# Nanobody mutations against a bacterial HIT family protein

Target, a bacterial HIT family protein: MPAWSHPERWQALCSGEACPICRRKQPLDVVARLEASWLTMQEHAAVRGYACLVARTHAVDLHDLPPDEAAAFMRDAQRVSRVLAEATGAVKMNYEIHGNTLPHLHMHFYPRFAGDAFEGVPIDPLSIPGYVYERGEFAALRDAVVRGLG

Starting nanobody, numbered sequentially: DVQLVESGGGLVQPGGSLRLSCAASGFTSSIKKMGWFRQAPGKEREFIGAIIIKNGETFYAVSVKGRFTISRDNSKNTLYLQMNSLRPEDTAVYYCAAVTGPDGIPGSFFDYWGQGTLVTVSS

Predicted complex (target, then binder):
């Protein structure tokens, strides 16, 4: 059942009171802090090179960010997109904003490759087990991304 | 909310076998994918394998492929990890994890975790 089927829990998440990012003062797995966001990367992820850009301001929807912060968030997304594309060799980057589970604004980055499992259509992360990095591969990719961000 | 409880850990000799269980409770109908992870002292958490609930497909890390098998019972509330040909390097706390929504939000692809069960492989 979706999170909003529990109205009190959904309200506490939306207000930030129950938001684990807000309570911890940052998300887990942060690899960089940017102008308006944190960049996160996980060793187990939907696809090789998956990353998530998390707004530092607790906002439920994109329209909840003040205009200057929304602009800064998009500048951060632009920088991340370029660096990830270069580091992964992706033929295209896919970008998704959801928040149905945790309503703290974040953007998913899915690098796409010729011959990938969902070639030509959006990734369905729920129908795949995820990407398993080889030993050392994740650290090398993470480090390349961090270097590319300067 | 989903709760996951692992069991079946213990001491086993090299070359031996062990089966871990993960009992799921709460909003189990929301679970889309389940997986096993492990963490040895001083090391990063390692992905072991996963099962897609919709179609039963399983996937394994290279380090355990051919030795470990993931399965589910007919009730679909219990996940198993059959571990064969165990080695000292398999010693770790083993965690069960679940995905209930789209690809993970900040902090985890898997959004629910068990407390872990210790497996020790030693002579």
């Amino acid at each position: 059942m979706p999170a909003w089927s529990h109205p009190e829990r959904w309200q506490a998440l939306c207000s930030g009171e129950a938001c684990p990012i807000c309570r911890r003062k940052q998300p887990l797995d942060v690899v960089a802090r940017l102008e308006a966001s944190w960049l996160t990367m996980q060793e187990h992820a939907a696809v090789r090179g998956y990353a998530c850009l998390v707004a530092r301001t607790h906002a439920v929807d994109l329209h909840d960010l003040p205009p200057d912060e929304a602009a800064a968030f998009m500048r951060d997304a632009q920088r991340v997109s370029r660096v990830l594309a270069e580091a992964t060799g992706a033929v295209k980057m896919n970008y998704e904003i959801h928040g149905n589970t945790l309503p703290h604004l974040h953007m998913h980055f899915y690098p796409r490759f010729a011959g990938d499992a969902f070639e030509g259509v959006p990734i369905d992360p729920l129908s795949i087990p995820g990407y398993v990095y080889e030993r050392g591969e994740f650290a090398a990719l993470r480090d390349a991304v961090v270097r590319g961000l300067g | 909310d989903v709760q996951l409880v692992e069991s079946g850990g213990g001491l086993v000799q090299p070359g031996g076998s062990l089966r871990l269980s993960c009992a799921a409770s709460g909003f189990t109908s929301s679970i889309k994918k389940m997986g096993w992870f492990r963490q040895a002292p001083g090391k990063e958490r390692e992905f072991i394998g996963a099962i897609i609930i919709k179609n039963g497909e399983t996937f394994y890390a290279v380090s355990v492929k051919g030795r470990f098998t993931i399965s589910r019972d007919n009730s679909k509330n219990t996940l198993y990890l059959q571990m064969n040909s165990l080695r000292p390097e398999d010693t770790a706390v083993y965690y069960c994890a679940a995905v209930t929504g789209p690809d993970g939000i900040p902090g985890s692809f898997f959004d629910y975790w068990g407390q872990g069960t210790l497996v020790t492989v030693s002579s």

All structures and effects on binding are a computational model's plausible guesses, not measurements.

## S30M, K33F and G107L

The first variant changes S to M at position 30, K to F at position 33 and G to L at position 107. Binder K33, in CDR1, hydrogen-bonds to the target backbone at P125 and I128, while the other two make only glancing contact. The result is a poorer predicted binder with no reliable pose. Phenylalanine cannot form those bonds, which may contribute.

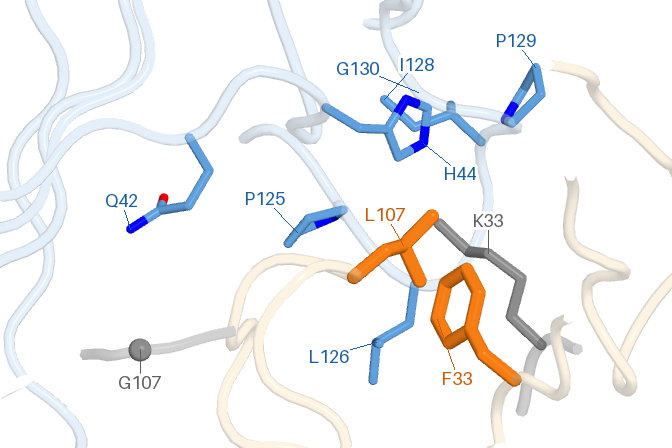
K33F and G107L with target Q42, P125 and I128 (old side chains gray, new orange, target blue). These views use one predicted model apiece and draw its polar contacts as dashes; the text follows the consensus of the predictions, so the two can differ.

## K33R and I53V

K to R at position 33 replaces the same backbone-bonding lysine, and I to V at position 53 alters a CDR2 residue without steady contacts. Predicted affinity is about unchanged, and the starting design remains the parent sequence. R33 keeps the bond to target I128, which may suffice.

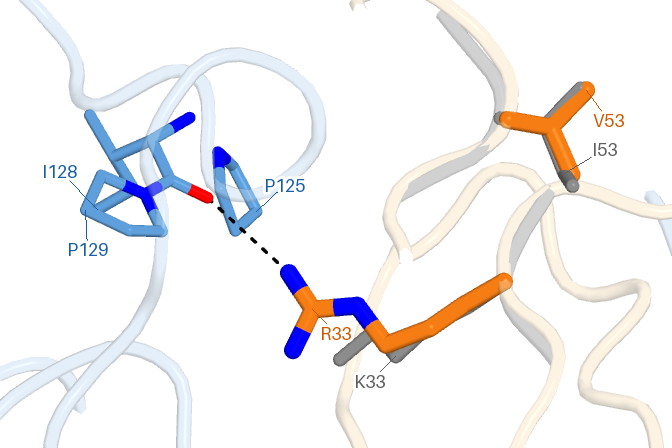
K33R and I53V with target P125, I128 and P129, the old binder overlaid on the new pose.

## D103N and F109Q

In CDR3, D to N at position 103 and F to Q at position 109 replace residues that graze target H108 and rest against A46, respectively. The pair is predicted to be tolerated but is not retained. N103 makes only light contacts, and Q109 meets target H44, possibly an even trade.

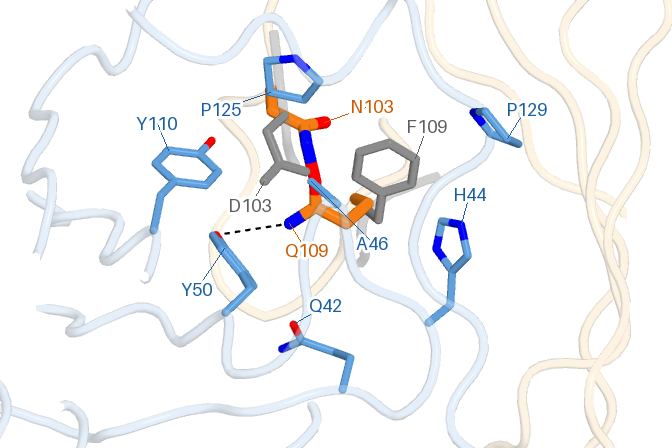
D103N and F109Q with target H44, A46 and Y110.

## K33R, P102S and F109P

K to R at position 33 returns with P to S at position 102 and F to P at position 109. The old residues respectively bond to the target backbone, brush L126 and contact A46. Predicted binding is similar, and the parent sequence stays. The pose shifts: R33 loses the backbone bonds, while S102 hydrogen-bonds to target H106 and P109 meets C52, perhaps compensating.

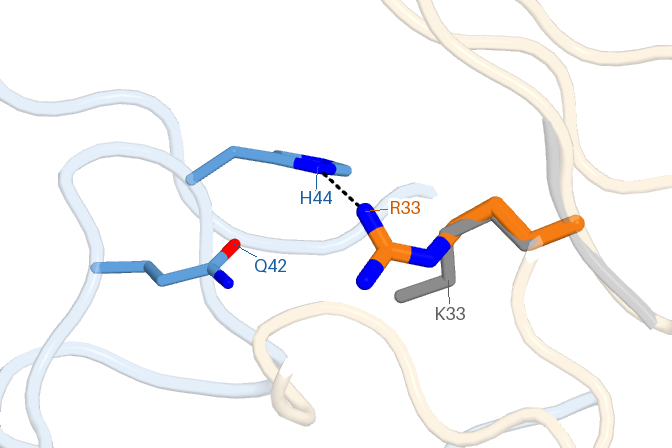
K33R with target Q42 and H44, the old binder overlaid on the new pose.

## K33Q

K to Q at position 33 alone replaces the lysine bonded to target P125 and I128. Predicted affinity is higher, and this becomes the parent sequence. Q33 bonds to the target backbone at L126 and I128, and binder F59 gains contact with G130. A shorter, neutral amide may fit this backbone better than lysine or arginine.

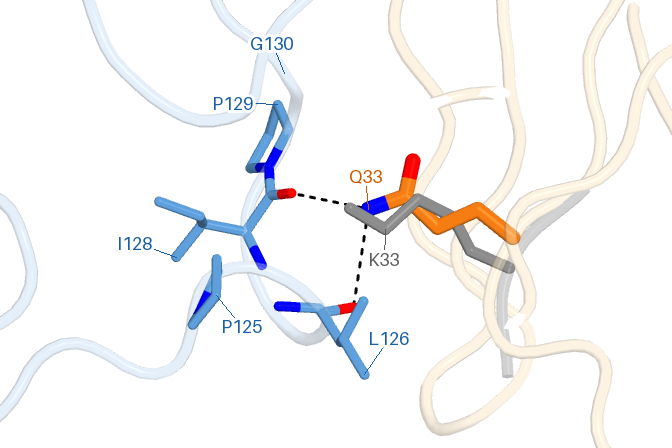
K33Q with target P125, L126 and I128.

## F27D, N55W and F59I

This variant combines F to D at position 27, N to W at position 55 and F to I at position 59. F27 lies against target H6, N55 grazes S127, and F59 covers P129 and G130. The combination is predicted to be damaging. W55 bonds to the target's S127 backbone, but D27 only brushes M1 and I59 moves to V132. Lost aromatic packing may outweigh the gain.

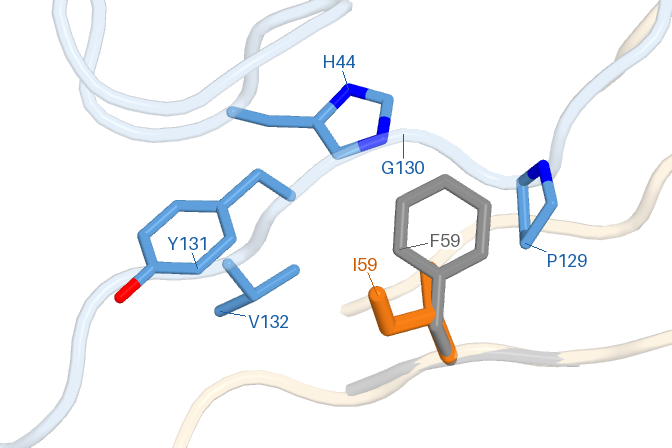
F59I with target P129, G130 and V132, the old binder overlaid on the new pose.

## G101L and D103Q

G to L at position 101 accompanies D to Q at position 103. G101 skims target L126, while D103 now hydrogen-bonds to H106, H108 and the G99 backbone. Predicted affinity is lower, and no dependable pose emerges. The larger side chains may disrupt this polar network.

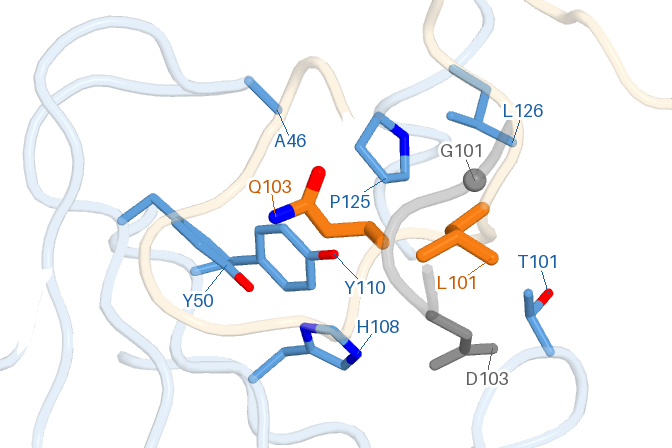
D103Q and G101L overlaid on the earlier pose, with target T101, H108 and L126.

## S29V, G101W and D103M

G to W at position 101 and D to M at position 103 alter the same contacts, alongside S to V at position 29, which grazes target M1. The variant is a poorer predicted binder and cannot be placed confidently. Methionine lacks aspartate's hydrogen-bonding oxygens, though tryptophan's bulk could also matter.

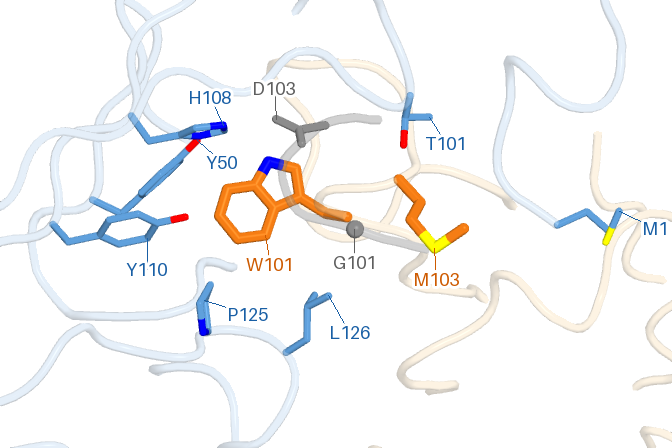
D103M and G101W overlaid on the earlier pose, with target T101, H108 and L126.

## I52V and P106G

The mutations are I to V at position 52, which contacts target S127 to P129, and P to G at position 106, which contacts I21, V54, L102 and H106. They are predicted to be advantageous and are carried forward. V52 keeps its partners, G106 makes little contact, and binder V99 and F59 gain packing against L126 and V132, respectively. A more flexible CDR3 may settle better, but neither mutation is isolated.

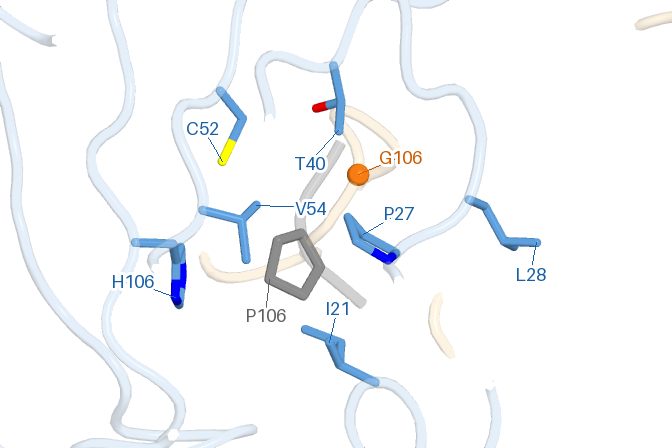
P106G with target I21, V54 and H106.

## K32N and G107F

Next come K to N at position 32, which rests on target L126, and G to F at position 107, which brushes Q42 and Y50. Predicted affinity is far lower. N32 still meets target L126, and F107 packs extensively, including against I21, C52 and V54. However, binder Q33 loses its L126 bond and V52 leaves S127 and I128, suggesting that the ring displaces the binder.

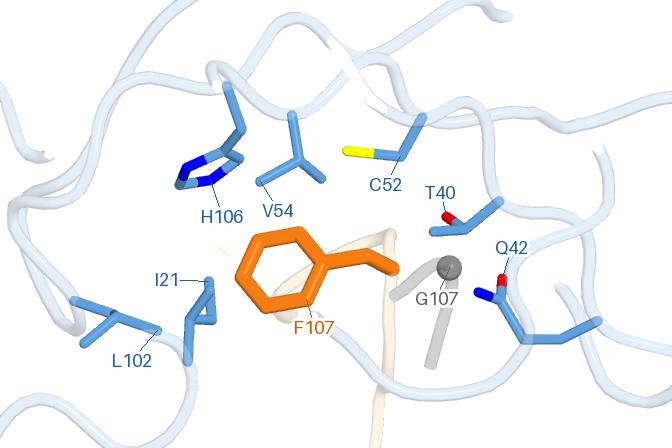
G107F with target I21, C52, V54 and H106.

## D103K

D to K at position 103 reverses the charge of a residue bonded to target H106 and the G99 to T101 backbone. This is a much poorer predicted binder, without a reliable pose. The site probably needs a short hydrogen-bond acceptor, whereas lysine is a long donor.

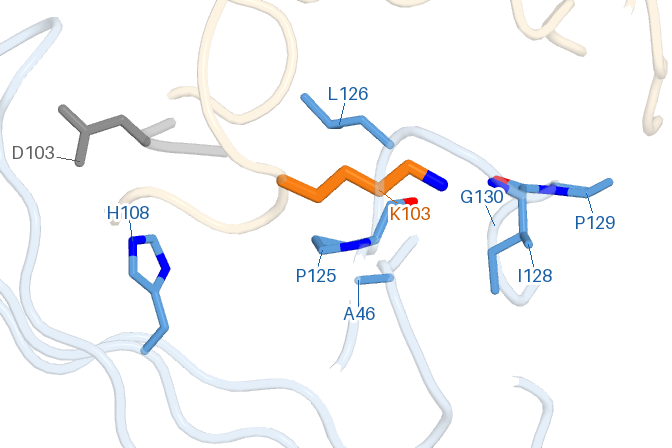
D103K overlaid on the earlier pose, with target H108, P125 and L126.

## I105Q

I to Q at position 105 replaces a CDR3 side chain nestled against target I21, L102 and H106. The mutation is predicted to be severely damaging. Q105 contacts target P20 instead, and despite new bonds elsewhere, binder D103 loses its H106 bond. Removing a hydrophobic anchor probably rearranges the loop.

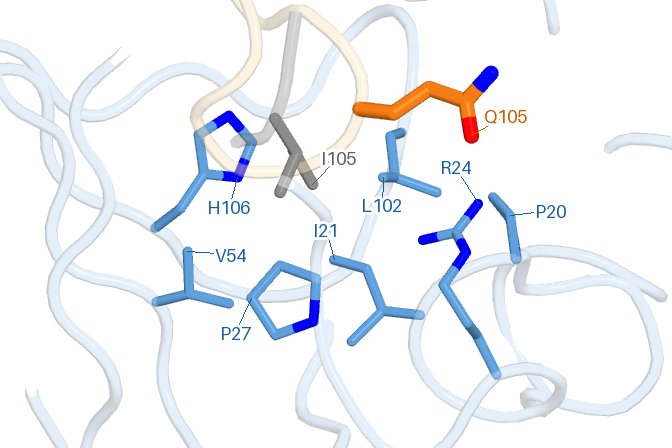
I105Q with target P20, I21, L102 and H106.

## I105Q, G106I and F109Y

I to Q at position 105 now joins G to I at position 106 and F to Y at position 109. I105 contacts target I21, L102 and H106, G106 skims L28 and Q42, and F109 touches L126. The variant is a better predicted binder and becomes the parent sequence. I106 packs against target C52, L102 and H106, Q105 meets Y50 and hydrogen-bonds to target Y110, and Y109 lies along H44 to A46. Since Q105 alone lowers predicted affinity, its companions apparently rescue it, plausibly because I106 takes over as anchor.

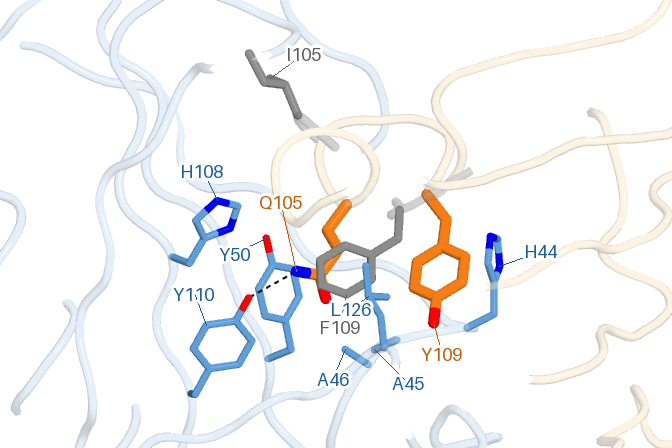
F109Y and I105Q with target H44, A46, Y50 and Y110.

## N55S and F110Y

N to S at position 55 replaces a residue grazing target S127, and F to Y at position 110 one now lacking steady contact. Predicted affinity is higher, and both are kept. Neither new residue steadily touches the target, so their contacts do not explain the gain, although binder D111 acquires a hydrogen bond to T101.

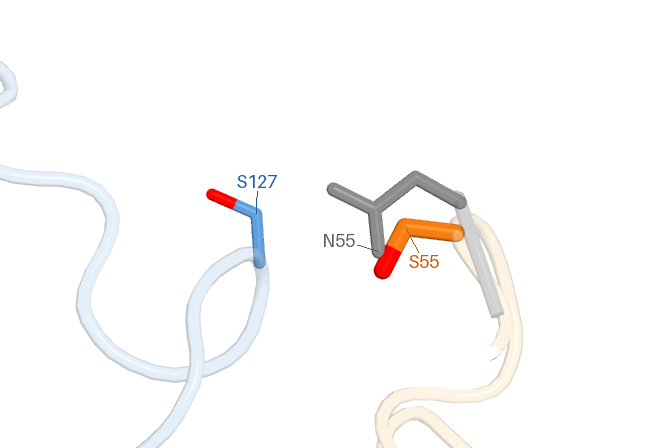
N55S with target S127.

## D103R, D111S and Y112H

This variant makes D to R at position 103, D to S at position 111 and Y to H at position 112. D103 bonds to target G99 through L102 and H106, D111 bonds to T101, and Y112 brushes R9. Predicted affinity falls sharply, and no trustworthy pose remains. Losing both carboxylates probably dismantles the network around target T101.

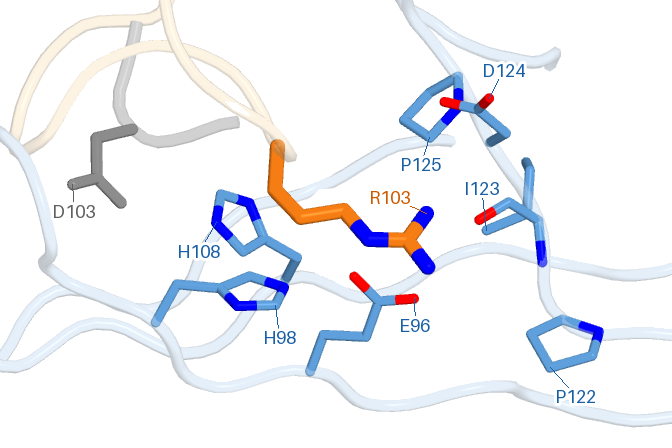
D103R overlaid on the earlier pose, with target E96, H98 and H108.

## F27L, F59L and I106F

F to L at position 27, F to L at position 59 and I to F at position 106 change three packing residues. F27 contacts target M1, F59 covers P129 and G130, and I106 meets C52 and H106. The outcome is a poorer predicted binder. L27 retains target M1, but L59 moves to V132 and F106 merely grazes Q42, perhaps too bulky for isoleucine's site.

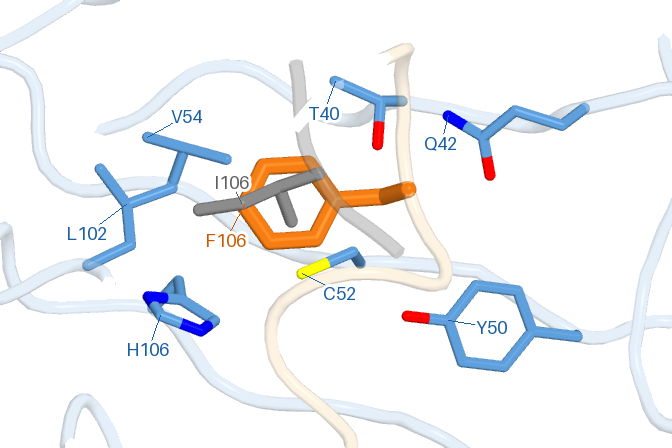
I106F with target Q42, C52 and H106.

## Final design and target preferences

The best design is the variant that adds S55 and Y110 to the retained Q33, V52, Q105, I106 and Y109. It is a far better predicted binder than the start, with a confidently modelled interface.

Final sequence: DVQLVESGGGLVQPGGSLRLSCAASGFTSSIKQMGWFRQAPGKEREFIGAIVIKSGETFYAVSVKGRFTISRDNSKNTLYLQMNSLRPEDTAVYYCAAVTGPDGQIGSYYDYWGQGTLVTVSS

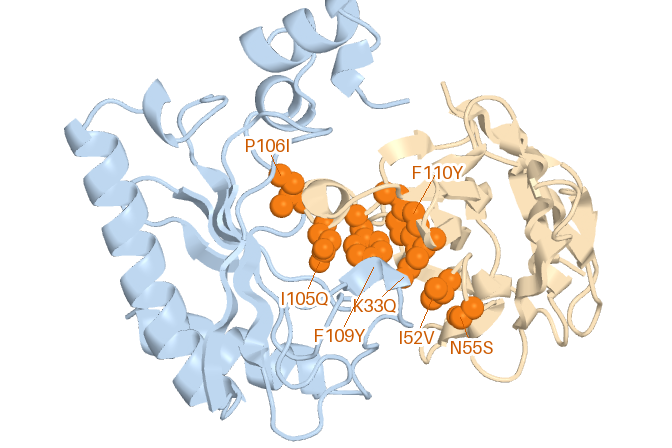
The final complex, target pale blue and binder pale orange, with side chains that differ from the start as orange spheres.

The predictions favor a short hydrogen-bond acceptor at binder position 103, facing target H106 and the G99 to L102 backbone. Aspartate fills this role, and asparagine is tolerated in an early paired variant. CDR3 also appears to need an aliphatic anchor near target H106, supplied by isoleucine at 105 or 106. With I106 present, glutamine at 105 can bond to target Y110.

Along target L126 to G130, the predictions favor glutamine at 33, a compact hydrophobic residue at 52 and probably an aromatic ring at 59. Framework F37 and F47 add packing against target H44, and binder D1 forms a salt bridge with R9.

The predictions argue most clearly against a positive charge at 103 and against removing the anchor without replacing it. Bulky residues at 101 or 107 and phenylalanine at 106 also look unfavorable, although these appear only alongside other mutations.